Mutations in a minibinder against a Legionella lipoprotein carrier

The target is the outer-membrane lipoprotein carrier protein of Legionella pneumophila.

Target sequence: QTSAEVLQSKLNAIQTMTANFSQIVKAKNREVSRSSGSMALQRPGRFRWQTKDPLEQLIVADGQKMWIYDVDLEQVTVKNQEKGLGGTAALFLSGYDETLTHDFDVSEKQKGKLTVFDLKSKSAKENFQRIKLIFSQSTLIGLELYDQLGQITDVKLVQIKSNPKLPAKLFQFKPPKGVDVVKQ

Starting minibinder: MTLKEQFEALKAELRRELKEYMASYGDVNDPLPIDILSQAFFGIKSKKFARLRELKRRVDEENQ

The two are predicted to dock like this:
Amino acid sequence: QTSAEVLQSKLNAIQTMTANFSQIVKAKNREVSRSSGSMALQRPGRFRWQTKDPLEQLIVADGQKMWIYDVDLEQVTVKNQEKGLGGTAALFLSGYDETLTHDFDVSEKQKGKLTVFDLKSKSAKENFQRIKLIFSQSTLIGLELYDQLGQITDVKLVQIKSNPKLPAKLFQFKPPKGVDVVKQ
Amino acid sequence: MTLKEQFEALKAELRRELKEYMASYGDVNDPLPIDILSQAFFGIKSKKFARLRELKRRVDEENQ
Repeated sequence: QTSAEVLQSKLNAIQTMTANFSQIVKAKNREVSRSSGSMALQRPGRFRWQTKDPLEQLIVADGQKMWIYDVDLEQVTVKNQEKGLGGTAALFLSGYDETLTHDFDVSEKQKGKLTVFDLKSKSAKENFQRIKLIFSQSTLIGLELYDQLGQITDVKLVQIKSNPKLPAKLFQFKPPKGVDVVKQ
Repeated sequence: MTLKEQFEALKAELRRELKEYMASYGDVNDPLPIDILSQAFFGIKSKKFARLRELKRRVDEENQ
């Protein structure tokens, strides 16, 4: 069984998930931002990422569109989900079947009790050149995203609920009245 | 300038700066992950965002 098959099996076991996150973005070994909030996902293609600290941002992928609501700016950005890469975790956590194993070369390494999957992009056109997914047994507890700008996004997940029942409305978004809506 | 005018001006300034920041990393048709870029931008501009939030709070108080 290849590392890609092992990873795909672990990802397939995650049909829904909720967690709290903390996130650090680094560039050239310097912290650029730090944020925290909550997340939810539902395969296929549905994702919610709600940042509450230091600033409010809500990201929703509803299976067709990705919505980014920058609360303090009173602005919503909307993009077709099929035409672009969505949120930090949206593409690979939302459960596009075999997308990671198709687009990335996968290896794995044990680090103590953790399994670290190292994903290296096969194509320069991917938004992420490298992805690390960190598992404690069957539970995804962290990820590291290496983007084309040389930034590293480091995400830790806590208070994880595996495969809870989730209402469909959790992954729906309507722009509030009075906000500016920008299409991408 | 009134508080409302100050709020709208700073909001417009930040919106413009965000658009410019994202444009420096790609074109509109194939941009990098918008969520990552906007979160990095918020960190870089954190003082302006704090001012924006305070202005909004004061504007809301005037409307009560």

All structures and effects on binding described here are computational predictions, not measurements.

The first step puts tyrosine in place of the binder's Phe7, leucine in place of Lys11 and methionine in place of Arg53. Phe7 rests against target Glu74, while Lys11 and Arg53 form salt bridges with target Glu74 and Asp72, respectively. The variant ranks lower than the starting design, which remains the current lead. Tyr7 gains a hydrogen bond to Glu74, but both salt bridges disappear. Removing positive charge beside this acidic patch may be the cost, though no single mutation can be blamed.

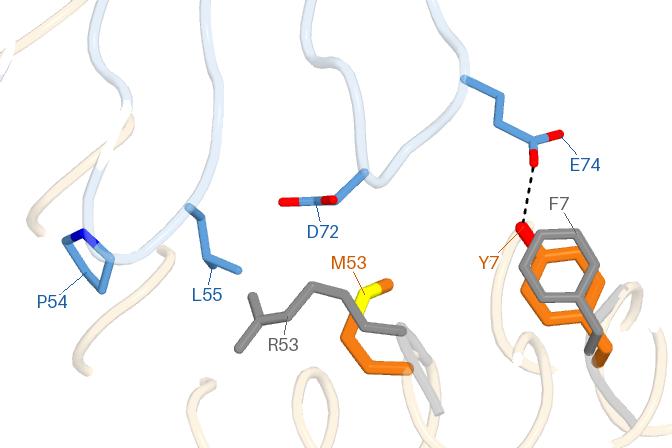
Methionine in place of Arg53 and tyrosine in place of Phe7 near target Asp72 and Glu74, with old side chains gray, new ones orange and target residues blue. The close-ups each come from a single predicted structure, whose polar contacts are dashed; some don't hold up in repeat predictions, and the text doesn't count them.

Next comes methionine in place of Ile44, a residue of the binder's second helix that only grazes target Val32. Predicted binding is essentially unchanged, and the mutation is not kept. Methionine finds no lasting contact, so the position probably contributes little to the interface.

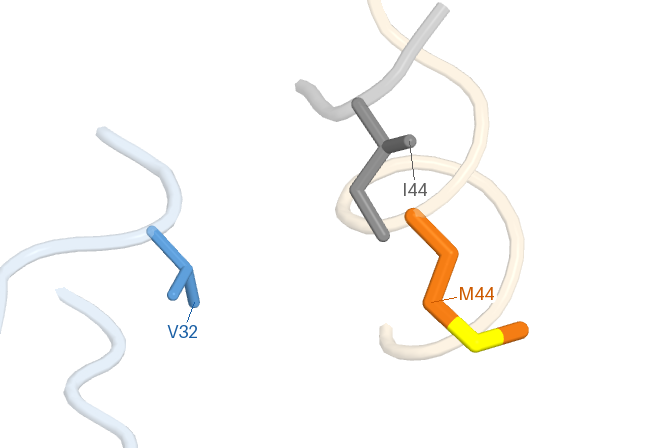
Methionine in place of Ile44, with target Val32.

The third step tries histidine in place of Ser38, which hydrogen-bonds to target Gln57 from the second helix. The design ranks about level with the current lead, and serine stays. Histidine lies against target Ile68 and hydrogen-bonds to target Asp70, apparently trading one polar interaction for another of similar worth.

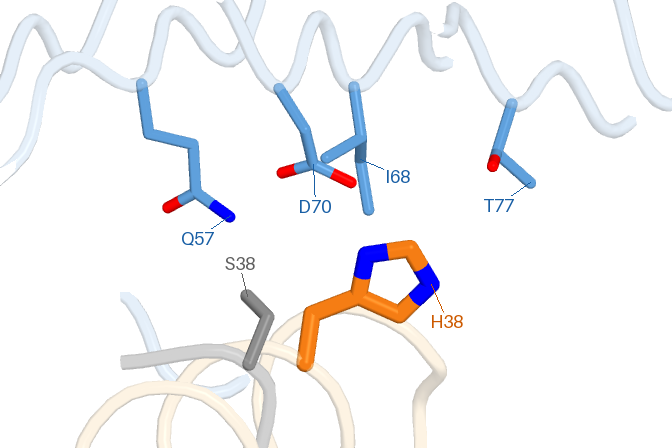
Histidine in place of Ser38, with target Gln57, Ile68 and Asp70.

In the binder's first helix, lysine goes in place of Leu14, which sits against target Leu73. This is predicted to weaken binding greatly. Lysine hardly reaches Leu73, the binder shifts, and its Asp35 loses a hydrogen bond to the backbone of target Thr88. A charged group is probably a poor substitute where two leucines shield each other from water.

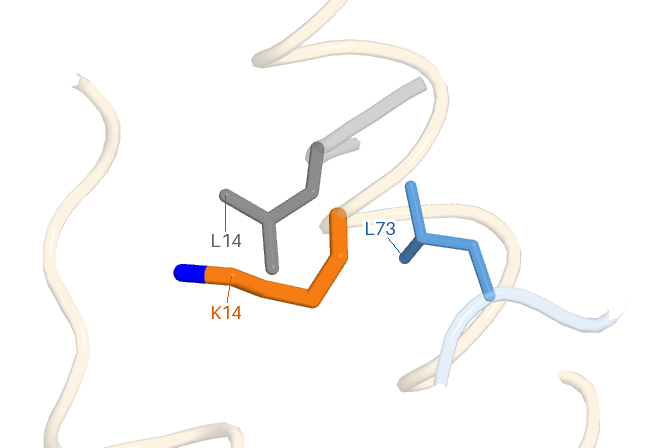
Lysine in place of Leu14, with target Leu73.

The fifth step puts proline in place of Arg53, the second-helix residue that touches target Leu55 and pairs with target Asp72. The mutation is expected neither to help nor to hurt, and is set aside. Proline still touches both residues, although the salt bridge is gone and binder Phe42 leaves target Gln57 and Asp70. That salt bridge thus seems dispensable in this design.

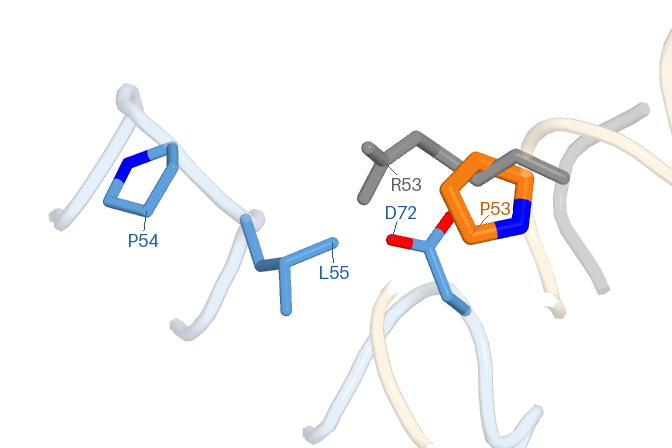
Proline in place of Arg53, with target Pro54, Leu55 and Asp72.

Three mutations then arrive together: tyrosine in place of Lys11, leucine in place of Gln39 and valine in place of Arg53. Lys11 and Arg53 pair with target Glu74 and Asp72, and Gln39 hydrogen-bonds to target Gln23 and Gln57. The result ranks far lower. The binder cannot be placed reliably on the target, so its new contacts are unknown. Giving up several polar interactions at once is a plausible cause.

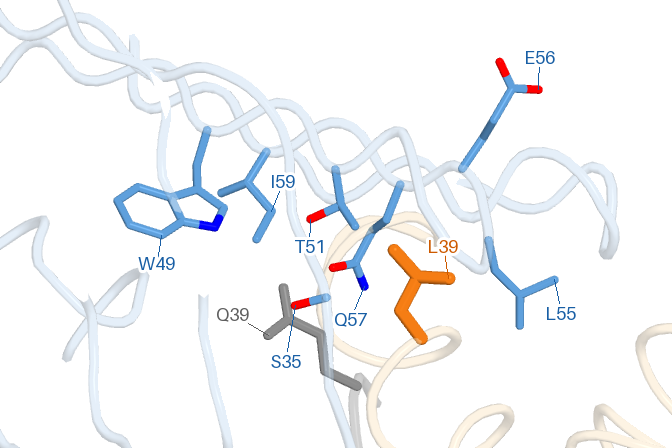
Leucine in place of Gln39, overlaid on the earlier design's pose, with target Trp49, Gln57 and Ile59.

The seventh step alters the second helix, with arginine in place of Leu32, tryptophan in place of Ala40 and glutamine in place of Gly43. Leu32 contacts target Leu149, Ala40 skims target Val32 and Gln151, and Gly43 skims target Val32 and Ser33. Expected affinity hardly moves, and the current lead stands. On the target, Arg32 adds a hydrogen bond to Asn127, Trp40 meets Asp147 and Leu149, and Gln43 reaches Ser33. Binder Tyr25, however, loses touch with Leu149, which may offset the gains.

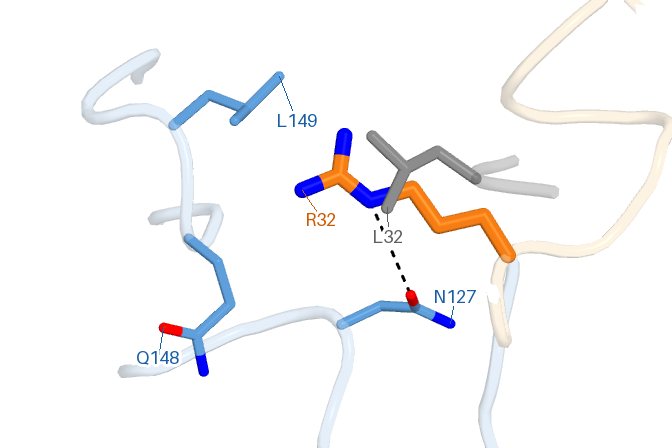
Arginine in place of Leu32, with target Asn127, Gln148 and Leu149.

The following step combines tyrosine in place of Lys11, histidine in place of Arg15 and tyrosine in place of Gly43. Lys11 pairs with target Glu74, and Gly43 lies near target Val32 and Ser33. Arg15 hydrogen-bonds to the target backbone at Leu73 and Glu74 and forms a salt bridge with target Asp180. This variant is expected to be a much weaker binder. No dependable bound arrangement emerges. Losing two long, positive side chains may release the first helix, though a bulky residue at position 43 could also contribute.

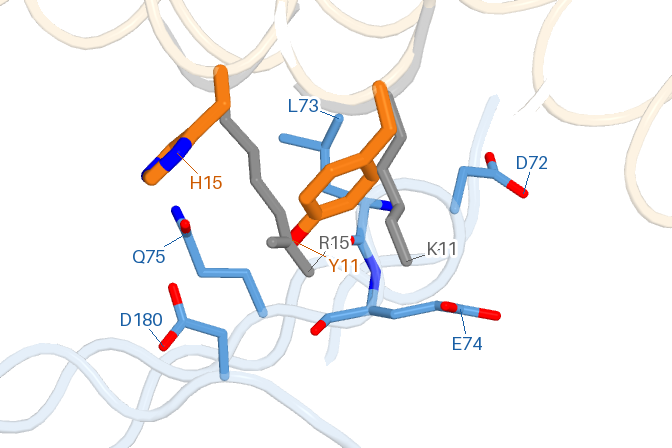
Histidine in place of Arg15 and tyrosine in place of Lys11, overlaid on the earlier design's pose, with target Leu73, Glu74 and Asp180.

The ninth step has leucine in place of Phe7, alanine in place of Leu37 and valine in place of Arg53. On the target, Phe7 contacts Glu74, Leu37 brushes Leu149, and Arg53 engages Leu55 and Asp72. The combination is expected to reduce affinity sharply. Leu7 and Ala37 make no consistent contact, Val53 keeps only Leu55, and binder Lys11 and Arg15 rearrange around Glu74. Since proline is tolerated at position 53, the missing aromatic ring is a likelier culprit than the missing salt bridge.

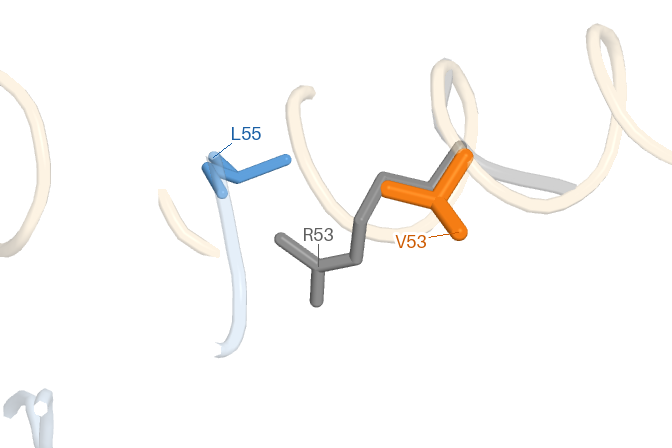
Valine in place of Arg53, with target Leu55 and the old binder overlaid on the new pose.

Another step puts phenylalanine in place of Leu14, threonine in place of Ile36 and methionine in place of Arg53. Leu14 and Ile36 lie against target Leu73 and Phe128, respectively, and Arg53 against target Leu55 and Asp72. The design ranks far lower than the current lead. Phe14 retains Leu73 and Met53 still touches Asp72, but Thr36 scarcely reaches Phe128, and binder Phe7 and Lys11 no longer press against target Glu74. Poorer packing along both helices may be responsible.

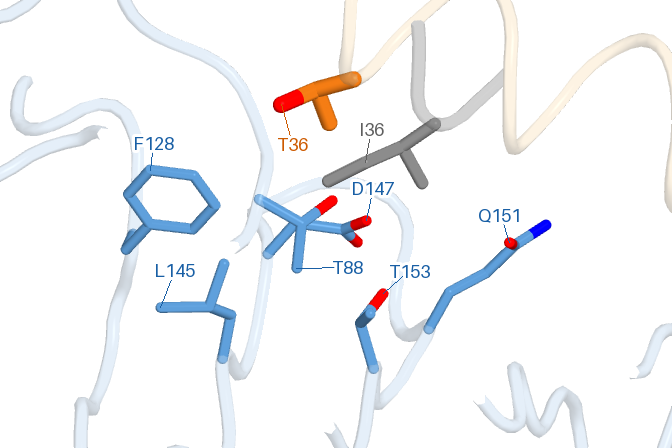
Threonine in place of Ile36, with target Phe128, Leu145 and Asp147.

The eleventh step introduces lysine in place of Leu18, arginine in place of Gly43 and glutamate in place of Lys45. Leu18, in the first helix, only brushes target Asp70, Leu73 and Gln75. Gly43 grazes target Val32 and Ser33, and Lys45 has no regular target partner. Together the mutations are predicted to strengthen binding, and all three pass into a new current lead. Lys18 forms a salt bridge with Asp70, while Arg43 lies against target Val25 and Ser33 and hydrogen-bonds to target Gln151. Glu45 stays unengaged. The gain plausibly comes from giving marginal positions real partners, though the contributions cannot be separated.

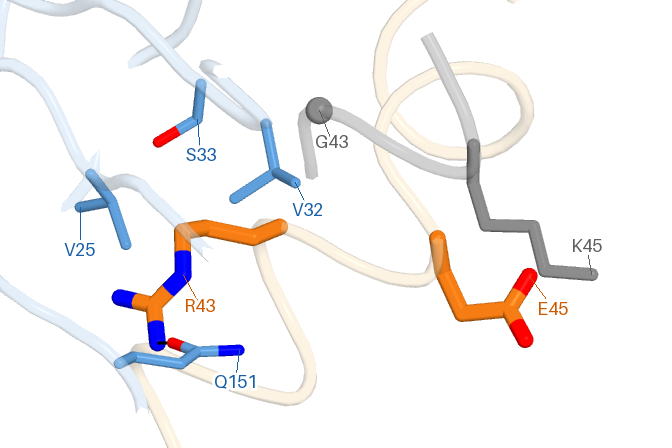
Arginine in place of Gly43 and glutamate in place of Lys45, with target Val25, Ser33 and Gln151.

On this new background, leucine is tried alone in place of Phe7, which still rests against target Glu74. The mutation is expected to hurt badly. Leucine has no steady hold on the target, and farther away, binder Phe42 and Ala50 part from target Glu56 and Leu55. Hydrophobicity alone appears insufficient here, and the ring's reach and broad face may help seat the binder.

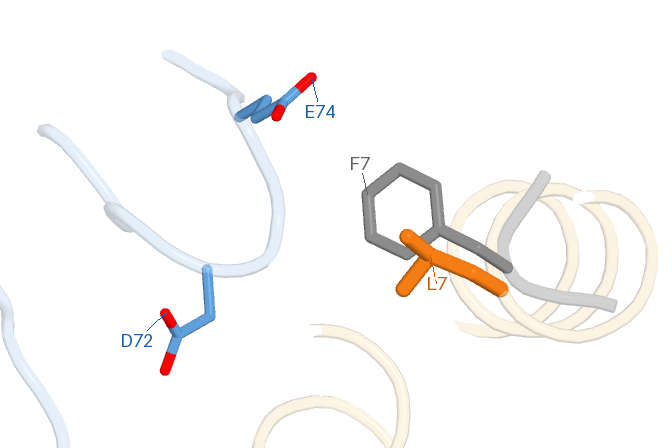
Leucine in place of Phe7, with target Asp72 and Glu74.

The thirteenth step puts glutamine in place of Ile36, histidine in place of Phe49 and asparagine in place of Arg53. In the current lead, Ile36 touches target Gly87 and Asn127, and Phe49 touches target Asp70 and Leu73. Arg53 contacts target Leu55 and Asp72 and hydrogen-bonds to the backbone of target Pro54. A much weaker binder is predicted. It docks differently, with Gln36 disengaged, His49 hydrogen-bonded to target Glu31 and Asn53 to the backbone of target Arg34. Making hydrophobic positions polar probably removes support for the previous arrangement.

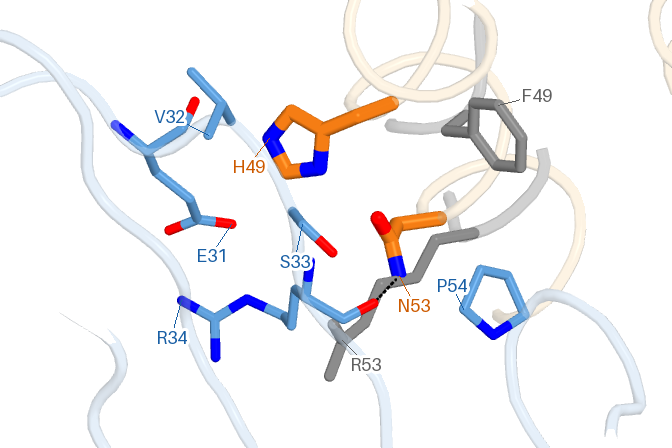
Histidine in place of Phe49 and asparagine in place of Arg53, with target Glu31, Arg34 and Pro54 and the old binder overlaid on the new pose.

Then come glutamate in place of Asp30, glycine in place of Ala50 and arginine in place of Lys56. Asp30, in the binder's loop, just reaches target Lys125, Ala50 sits against target Leu55, and Lys56 grazes target Glu74. This variant ranks far lower. The binder adopts another pose, in which Arg56 bonds to target Asp72 and the Pro54 backbone while Glu30 and Gly50 lack stable contacts. Glycine may loosen the second helix as well as removing a contact, but its effect is not isolated.

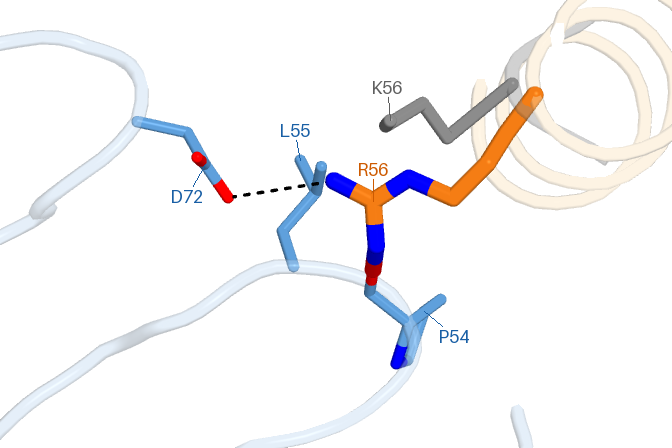
Arginine in place of Lys56, with target Pro54, Leu55 and Asp72 and the old binder overlaid on the new pose.

The fifteenth step tests glutamine in place of Ser38, which now lies against target Ile68. The change is expected to reduce affinity. Glutamine keeps that contact, but binder Arg15, Ile36 and Gln39 lose their packing against target Leu73, Asn127 and Ile59, respectively, as other contacts form. Size alone is an unlikely cause, since histidine is tolerated in the starting design. Glutamine may instead disturb its neighbors without supplying the hydrogen bond that histidine does.

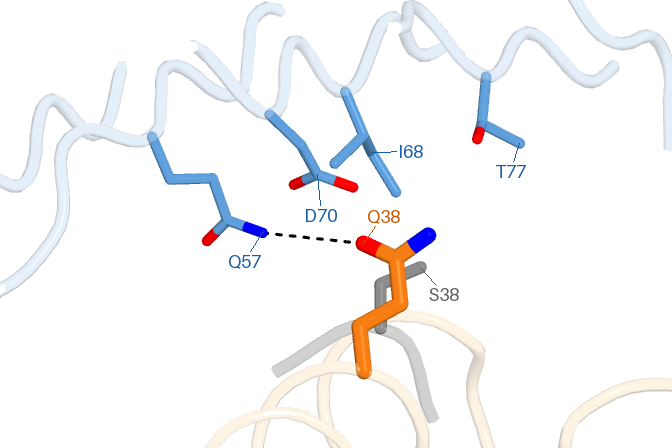
Glutamine in place of Ser38, with target Gln57, Ile68 and Asp70.

Tyrosine next goes in place of Arg53, which touches target Leu55 and Asp72 and hydrogen-bonds to the target backbone at Pro54. Binding is predicted to weaken. Tyrosine preserves the packing but not the hydrogen bond, and binder Phe49 and Ala50 lose target Asp70 and Leu55, respectively. Proline cannot donate that bond either and is tolerated in the starting design, so the large ring may simply fit poorly.

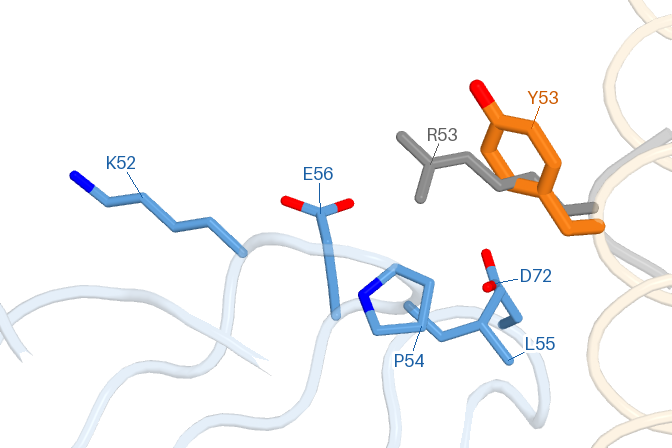
Tyrosine in place of Arg53, with target Pro54, Leu55 and Asp72.

The seventeenth step puts serine in place of Asp35, which lies early in the second helix against target Met66. The mutation is expected to enhance affinity and joins the current lead. Serine hydrogen-bonds to target Trp49, and the binder shifts. Its Leu32 leaves target Gln148 and Leu149, while its Arg15 and Asp27 gain salt bridges with target Asp180 and Lys79. A small neutral hydroxyl probably suits these largely nonpolar surroundings better than a carboxylate, which is costly to remove from water.

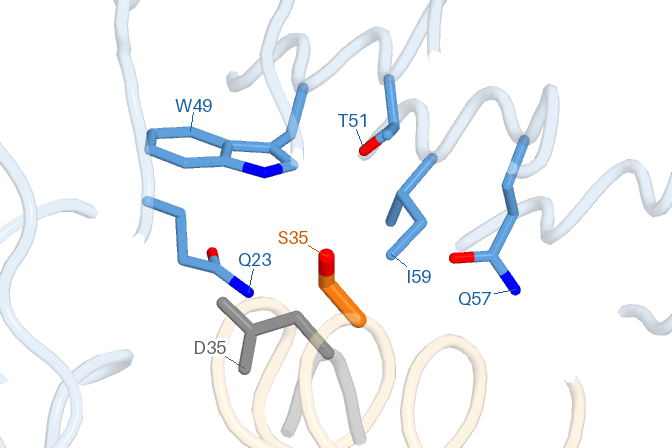
Serine in place of Asp35, with target Trp49, Gln57 and Ile59 and the old binder overlaid on the new pose.

Lysine is then tried in place of Arg53, which here forms a salt bridge with target Asp72 and a hydrogen bond with the backbone of target Pro54. The two designs rank about equally, and arginine is retained. Lysine touches Asp72 without making either bond, while binder Arg43 gains a hydrogen bond to the backbone of target Val32. Again, the polar bonds at position 53 appear optional.

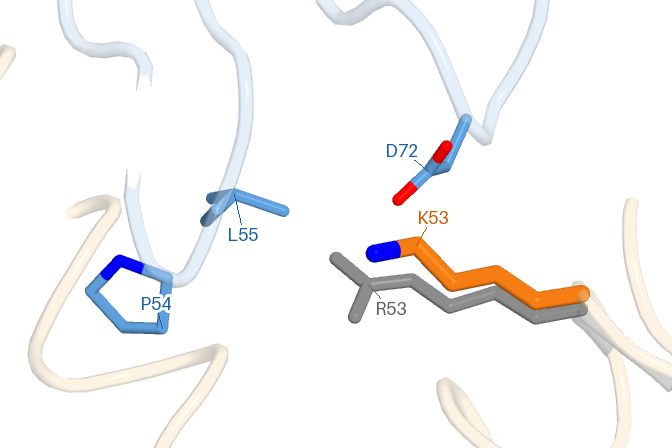
Lysine in place of Arg53, with target Pro54, Leu55 and Asp72.

The best design overall comes from the seventeenth step and carries lysine in place of Leu18, serine in place of Asp35, arginine in place of Gly43 and glutamate in place of Lys45. It ranks far higher than the starting design, and its interface is predicted with confidence.

Final sequence: MTLKEQFEALKAELRREKKEYMASYGDVNDPLPISILSQAFFRIESKKFARLRELKRRVDEENQ

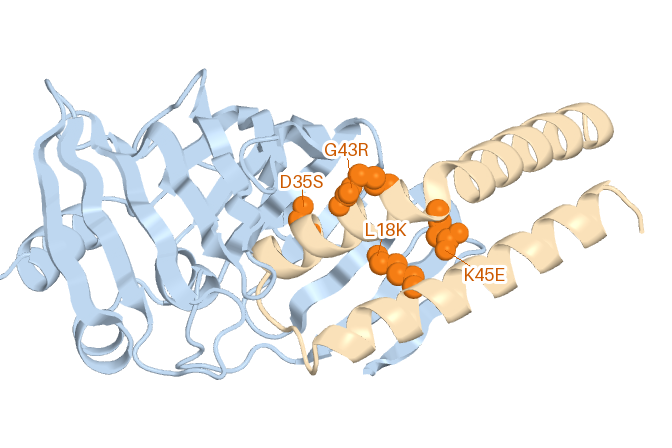
The final complex, with the target pale blue, the binder pale orange and side chains that differ from the start as orange spheres.

The predictions favor a binder whose first helix matches both the charge and the shape of the target stretch from Asp70 to Glu74. Single mutations support an aromatic ring at binder position 7, against target Glu74, and a hydrophobic side chain at 14, against target Leu73. Positive residues at 11, 15 and 18 pair with target Glu74, Asp180 and Asp70, although the evidence for their value comes only from combined mutations.

On the second helix, the predictions favor a small, neutral hydrogen-bonding residue at 35, facing target Trp49. Nonpolar contacts flank it in the final model, with binder Ile34 against target Ile59, Met66 and Ile68, and binder Ile36 against target Phe128. Farther along, binder Phe49 covers target Leu55 and Leu73. Serine suits position 38, and arginine at 43 and glutamate at 45 belong to a favorable combination, while position 53 can do without its salt bridge.

The changes to avoid are leucine at 7, lysine at 14, a return to aspartate at 35, glutamine at 38 and tyrosine at 53. Less certainly, the predictions also disfavor stripping positive charge from the first helix, making positions 36 and 49 polar, or placing glycine at 50.